# Reshaping a minibinder against a bacterial ferredoxin

A phenylalanine lies on a strand of our target, a bacterial ferredoxin, with a histidine and a tyrosine nearby. An 87-residue minibinder meets this aromatic patch mainly through a loop and its fifth helix.

Target sequence: MGRFQKHIFVCINERKSGDTRGCCTSRGSLKLLDHLKGRVHELGLKKKVRVNKSGCLDACSQGPTMVIYPDDIWYAPRTKEDMEEILIEHIQNNRPVEKLVISYK

Starting binder: SKEVKQAVLKIMNGLLNEEDIPFSSEVVRIISKNLEEAGKYAAETFSNLSSSFSYDEVSKEFKKVKSMREFHHLFMKYYFKYMKLLQ

Co-folded model of the target and the binder:
Amino acid sequence: MGRFQKHIFVCINERKSGDTRGCCTSRGSLKLLDHLKGRVHELGLKKKVRVNKSGCLDACSQGPTMVIYPDDIWYAPRTKEDMEEILIEHIQNNRPVEKLVISYK
Amino acid sequence: SKEVKQAVLKIMNGLLNEEDIPFSSEVVRIISKNLEEAGKYAAETFSNLSSSFSYDEVSKEFKKVKSMREFHHLFMKYYFKYMKLLQ
């Protein structure tokens, strides 16, 4: 098999000083990322699952966003509990969490 | 341009070296403003990595890309294909 079975990208968008427009990433996105990274480590998944940061992928209007490859499924978790559900159901068990899936076309 | 080519190469190097943010905000910004050019460099990058990737076939797919989301998806699709070739 390949080195990683899944690549996860959590959108973090840092704007330069002076830009007053909102963005999809915030302190909330970083907290969700930290939760996911910690849980991936605790569950012994680091050899199979790679958690990455990404710049804005044009899904800002739906709040904090993430994508899982190769599945190409996009989520907008709002809470640590949302992220935990994605981890258990999708990342560990390949069952997408339909209520958290976003459509971005 | 040299800036767009470097942005595409940074993504590939970031993925291969397992860096924390292969699609950095700066790289995303450059590519999203230059999608057609970035697509050509992506096709060039993959075709240079392996003879299994035809520049013409890969560039044809990247020409259909109309957003950074689509670019991200297609780049990762080919990245996974490349990783499978390496076993």

Every structure and outcome here comes from computation rather than measurement. Each mutant is built on the running best and compared with it, and all substitutions are in the binder.

## I21E and H73S

In the binder's loop, Ile21 rests against target Lys53 and Ser54, while His73 in helix 5 touches and hydrogen-bonds to target Asp72. The pair is annotated as strongly affinity-enhancing in prediction, and becomes the running best.

Glu21 stays against target Lys53. Ser73 keeps the bond to target Asp72 and adds a backbone hydrogen bond to target Tyr69. Complementary charge at 21 or reduced bulk at 73 could explain the gain.

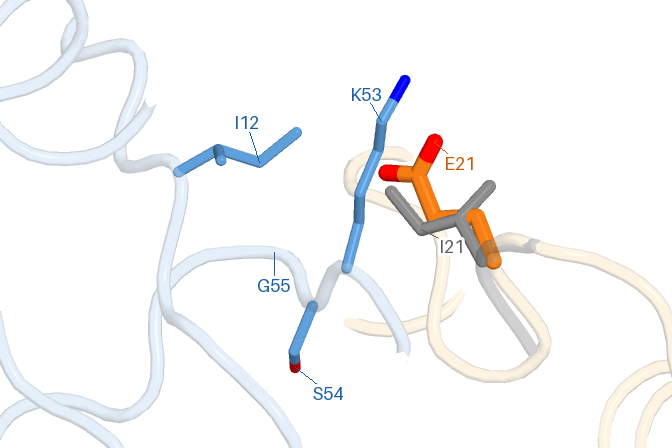
I21E beside target Lys53 and Ser54, with the old side chain gray, the new one orange and target residues blue. Throughout, dashed lines are the polar contacts of just the one model drawn; the description keeps to bonds found in a majority of the models.

## E18D and S73D

Binder loop residue Glu18 touches target Arg3 and Phe4, forming a salt bridge with the arginine, and its backbone bonds to target Arg50. Binder Ser73 bonds to target Tyr69 and Asp72. Relative to the running best, predicted binding deteriorates sharply, and both substitutions are dropped.

Asp18 only grazes target Arg50. Asp73 gains hydrogen bonds to target Tyr69 and Trp74 but sits near target Asp72, so repulsion between the acids may outweigh those bonds.

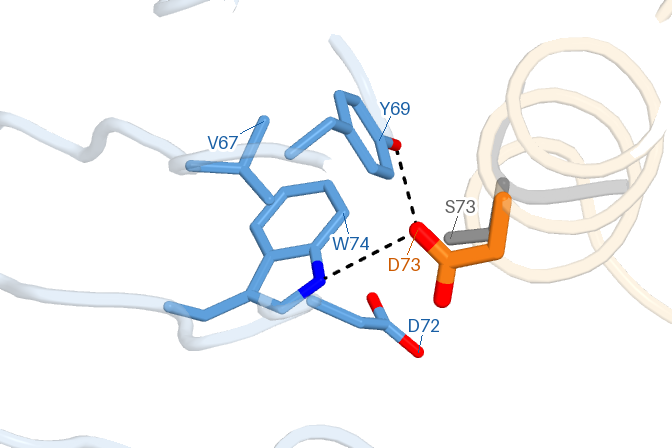
S73D among target Tyr69, Asp72 and Trp74.

## E18D and V28F

Binder Glu18, the partner of target Arg3, is shortened again, and Val28 in helix 2, which lies on target Gly55, is enlarged. This mutant is expected to be about as able to bind, and is not kept.

Asp18 forms a salt bridge with target Arg50, and Phe28 covers target Gly55, Cys56 and Leu57. E18D thus seems tolerable, pointing to S73D as the earlier problem.

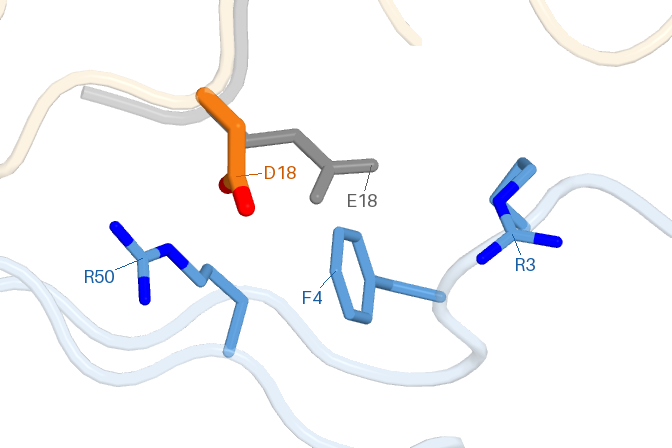
E18D near target Arg3, Phe4 and Arg50.

## V28A and R69L

Binder Val28 touches target Gly55, and Arg69 in helix 5 lies against target Trp74 and Tyr104. The computed annotation is affinity-reducing, so the running best stands.

Leu69 retains those aromatic neighbours, but Ala28 hardly reaches target Cys56. Lost packing at 28 or lost charge at 69 may be responsible.

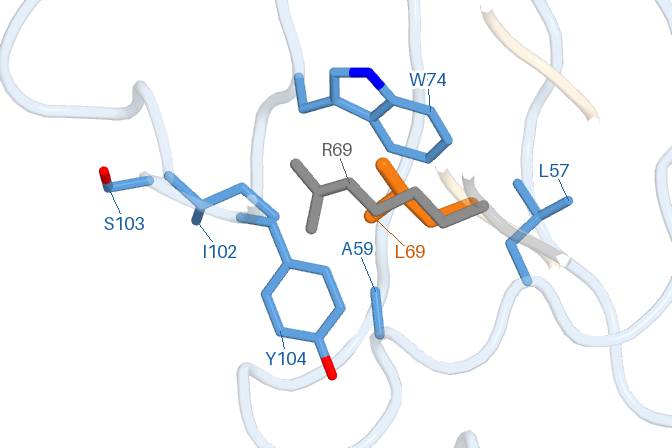
R69L beside target Trp74 and Tyr104.

## S25T and M76V

Binder Ser25 in helix 2 skims target Gly55, while Met76 in helix 5 spans target His7, Phe9 and Tyr69. Modelled binding deteriorates greatly, and the mutant is discarded.

Thr25 gains a hydrogen bond to target Glu14, but Val76 reaches only target Tyr69. A short, branched side chain probably cannot cover the aromatic patch as flexible methionine does, although the pairing leaves blame uncertain.

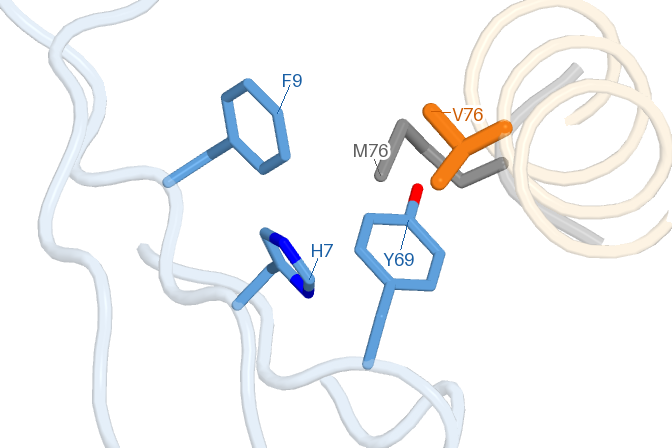
M76V facing target His7, Phe9 and Tyr69.

## F23L and S73N

Binder loop residue Phe23 sits on target Phe9 and bonds backbone to backbone with target Gly55. Binder Ser73 bonds to target Tyr69 and Asp72. The mutant is predicted to be less able to bind, and is set aside.

Leu23 keeps those contacts and adds target Ser54 and Leu57, while Asn73 presses against target Tyr69, Asp72 and Trp74. Losing the aromatic pairing, or crowding position 73, may cost more than the added contacts return.

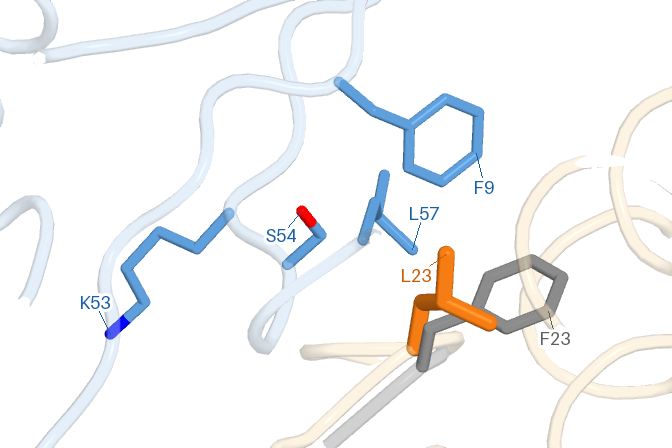
F23L with target Phe9, Ser54 and Leu57.

## E18Q and D20S

In the binder's loop, Glu18 forms a salt bridge with target Arg3, as Asp20 does with target Lys37 and Lys53. The predicted annotation is affinity-neutral, and neither substitution is retained.

The salt bridges vanish, while backbone hydrogen bonds to target Arg50 and Lys53 survive. These charge pairs apparently contribute little, as is common where water competes for them.

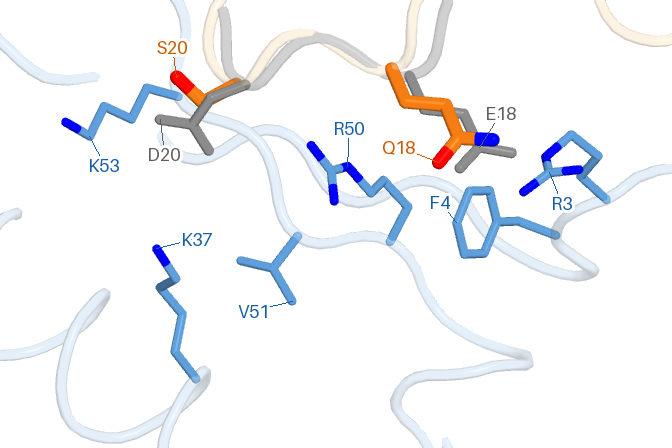
D20S and E18Q near target Arg3, Lys37, Arg50 and Lys53.

## E21L and H72Y

Binder Glu21 touches target Lys53. His72 in helix 5 nestles among target Phe9, Leu57 and Tyr69, hydrogen-bonding to the tyrosine. Predicted binding deteriorates, leaving the running best in place.

Leu21 touches target Lys53 and Ser54. Tyr72 bonds to target Ser54 and the Cys56 backbone but leaves target Phe9 and Tyr69. The larger ring may fit poorly, and removing the charge at 21 may also matter.

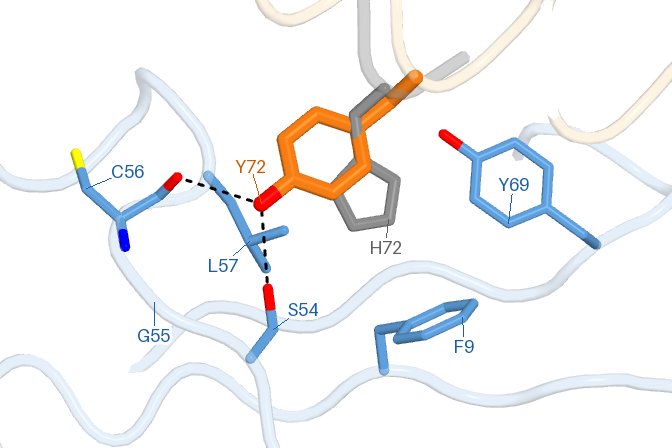
H72Y among target Phe9, Ser54, Cys56, Leu57 and Tyr69.

## L15Y and M68W

Binder Leu15 in helix 1 only brushes target His7 and Phe9, as Met68 in helix 5 does target Cys56 and Asp58. This mutant is expected to be far less able to bind, and is dropped.

Tyr15 hydrogen-bonds to target His7 and Asn52, and Trp68 to the backbone of target Cys56. However, binder Glu18 leaves target Phe4, and binder Pro22 leaves target Phe9. The added bulk plausibly displaces the loop.

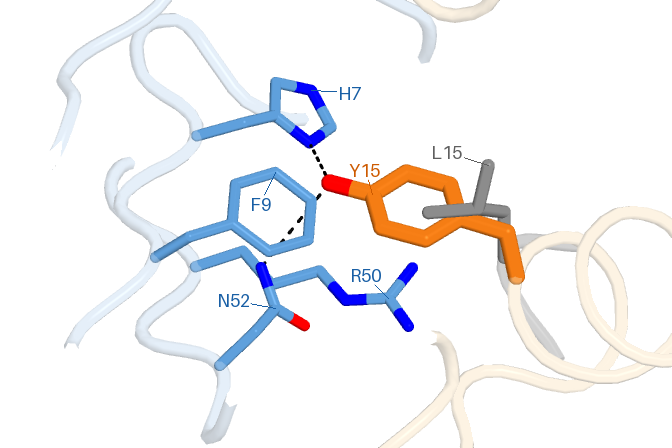
L15Y beside target His7, Phe9, Arg50 and Asn52.

## L15F and H72F

Binder Leu15 lies at the fringe of target His7 and Phe9, and binder His72 bonds to target Tyr69. The modelled annotation is affinity-reducing, so neither substitution carries forward.

Phe15 settles against target His7 and Phe9, while Phe72 loses the hydrogen bond and extends to target Val67 and Trp74. Binder Pro22 and Phe23 both lose target Phe9, suggesting that the new rings crowd them out.

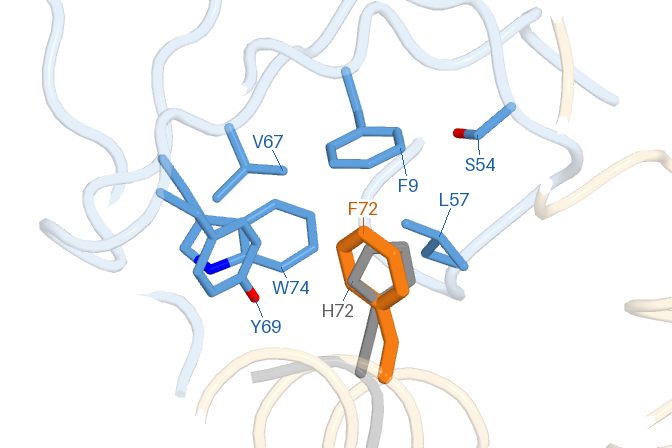
H72F among target Phe9, Val67, Tyr69 and Trp74.

## E21D and V28Q

Binder Glu21 rests on target Lys53, and binder Val28 on target Gly55. Computed binding persists essentially unchanged, and so does the running best.

Asp21 preserves both charge and contact. Gln28 adds hydrogen bonds to target Ser54 and the backbone of target Gly55 and Cys56, which perhaps only repay the cost of shedding water.

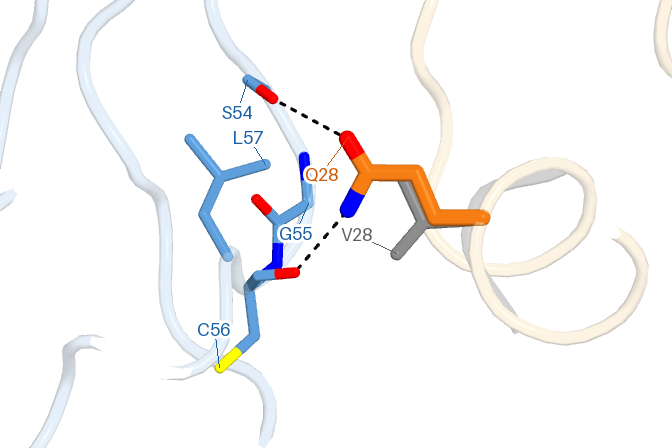
V28Q beside target Ser54, Gly55 and Cys56.

## E18D and H72F

Binder Glu18 pairs with target Arg3, and binder His72 contacts target Phe9, Leu57 and Tyr69. The combination is predicted to leave the binder less able to bind, and is discarded.

Asp18 pairs with target Arg50, and Phe72 again reaches target Val67 and Trp74 as binder Pro22 loses target Phe9. This recurrence makes H72F the likelier cause.

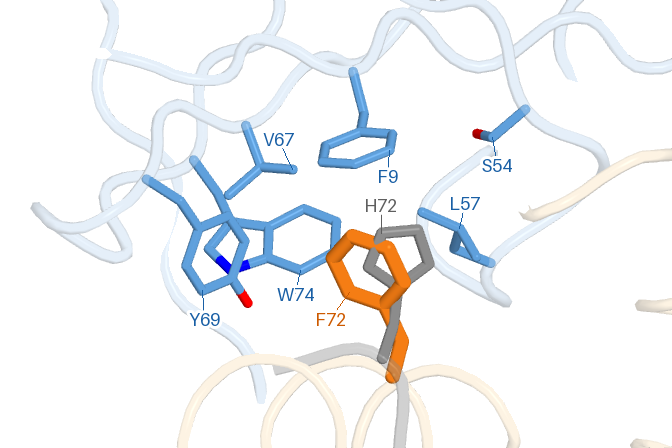
H72F with target Phe9, Leu57, Val67, Tyr69 and Trp74.

## H72M and M83D

Binder His72 bonds to target Tyr69, and Met83, farther along helix 5, touches target Gly2. The computed annotation is affinity-neutral, and the pair is not adopted.

Met72 fits against target Phe9, Leu57 and Tyr69 without the hydrogen bond, while Asp83 forms a salt bridge with target Arg3. Fit may matter more than hydrogen bonding at 72, unless the new bridge masks a loss.

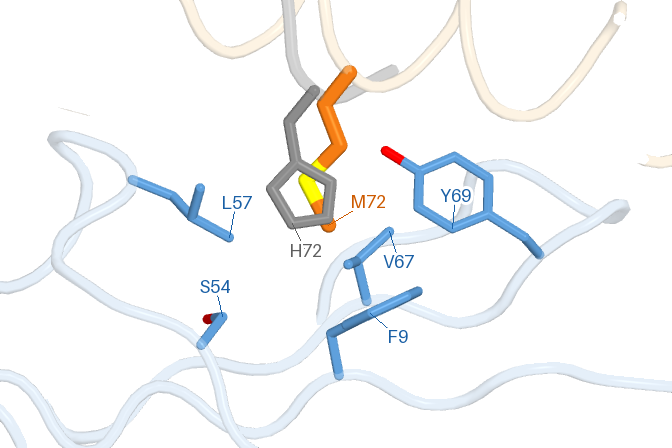
H72M among target Phe9, Leu57 and Tyr69.

## E18P and V28T

Binder Glu18 contacts target Arg3, Phe4 and Arg50, and binder Val28 touches target Gly55. Predicted binding improves, making this the running best.

Thr28 stays on target Gly55. Pro18 itself makes little contact, and binder Asp20 loses its salt bridges, but the backbones of binder Gly14, Leu15 and Asn17 now hydrogen-bond to target Arg50. Proline restricts backbone rotation and may hold the loop in a shape that suits this arginine, though its effect is not isolated.

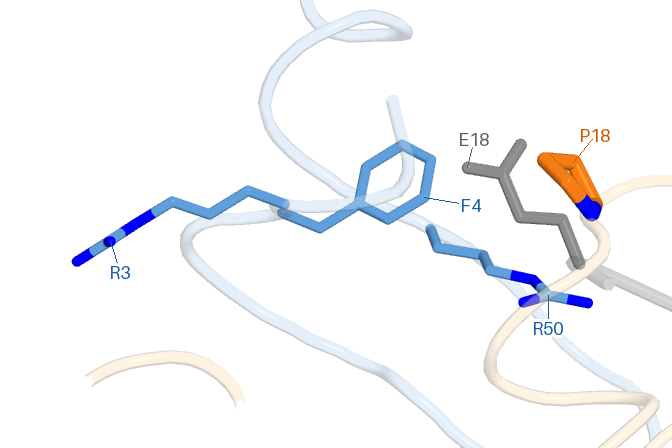
E18P near target Arg3, Phe4 and Arg50.

## P18G and E19D

Binder Pro18 grazes target Arg50, and its loop neighbour Glu19 has no lasting target contact. The mutant is expected to be much less able to bind, and is dropped.

Both new residues bond through their backbones to target Arg50, and binder Asp20 regains its salt bridges, but the bonds from binder Gly14, Leu15 and Asn17 disappear. Flexible glycine probably lets the loop lose its shape.

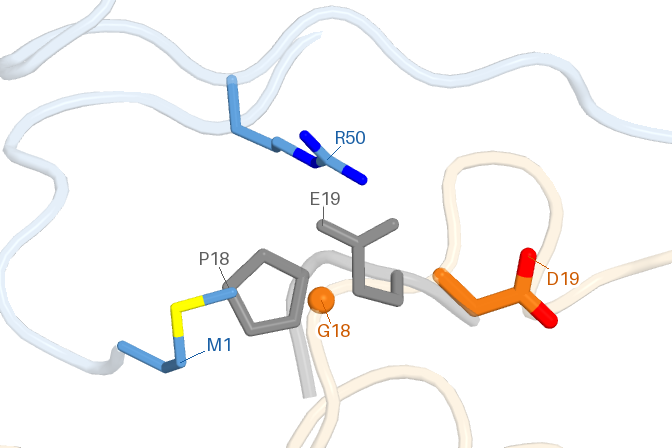
P18G and E19D near target Met1 and Arg50.

## Q6N and F53L

Neither binder Gln6 in helix 1 nor binder Phe53 in a loop touches the target consistently. The predicted annotation is affinity-neutral, and the running best stays.

The new residues also remain off the interface, which likely explains the indifference.

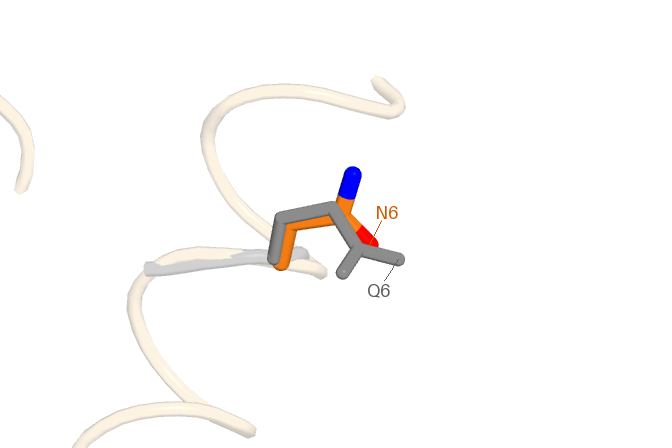
Q6N, with no target residue near enough to draw.

## T28I and F80L

Binder Thr28 lies on target Gly55, and Phe80 in helix 5 contacts target His7, Tyr69 and Pro70. Modelled binding improves, and both substitutions are kept.

Ile28 remains on target Gly55, while Leu80 retains only target Pro70. Binder Pro18 gains target Phe4, and binder Tyr79 loses target His7. These contacts do not readily explain the gain.

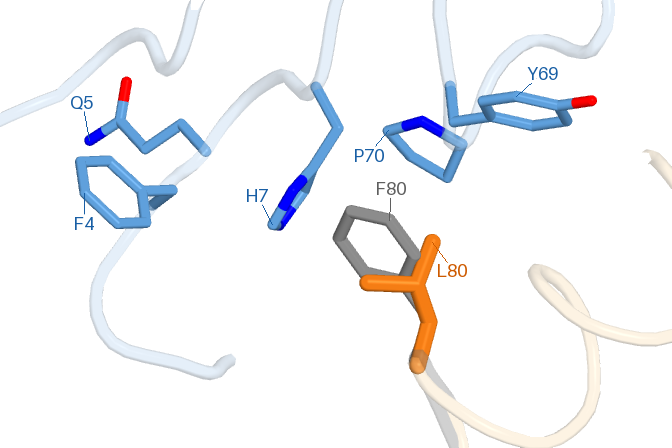
F80L beside target His7, Tyr69 and Pro70.

## What this target wants from a binder

The overall best design carries E18P, I21E, V28I, H73S and F80L, and is predicted to bind far better than the start, with a confidently modelled interface.

Final binder: SKEVKQAVLKIMNGLLNPEDEPFSSEVIRIISKNLEEAGKYAAETFSNLSSSFSYDEVSKEFKKVKSMREFHSLFMKYYLKYMKLLQ

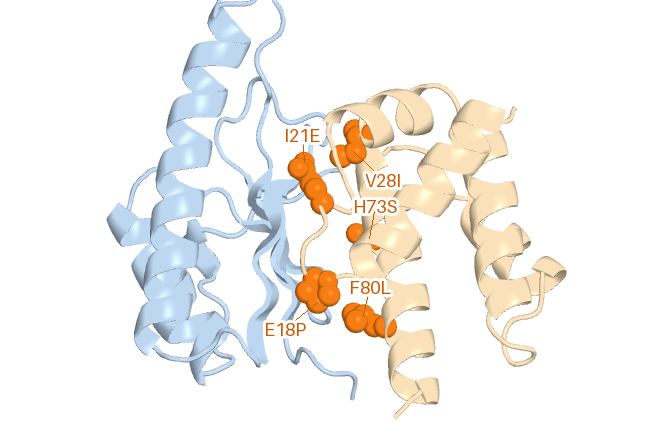
The final complex, with the target pale blue, the binder pale orange and side chains that differ from the start as orange spheres.

Because substitutions come in pairs, preferences at single positions are inferences. The predictions favor covering target Phe9 and its neighbours with binder Pro22, an aromatic Phe23, a long, flexible Met76, and histidine or perhaps methionine at 72. Around this core they favor a small Ser73 beside target Asp72, an acid at 21 beside target Lys53, Arg69 against target Trp74 and Tyr104, and Leu80 on target Pro70. They also favor Pro18, in a loop that offers its backbone to target Arg50. Binder position 28 tolerates varied side chains, with isoleucine in the best design.

The predictions disfavor mutants with an acid at binder position 73, larger rings at 15 or 72, shortened side chains at 28 or 76, or glycine at 18. Extra contacts seem to offer little when they push the binder's loop off target Phe9.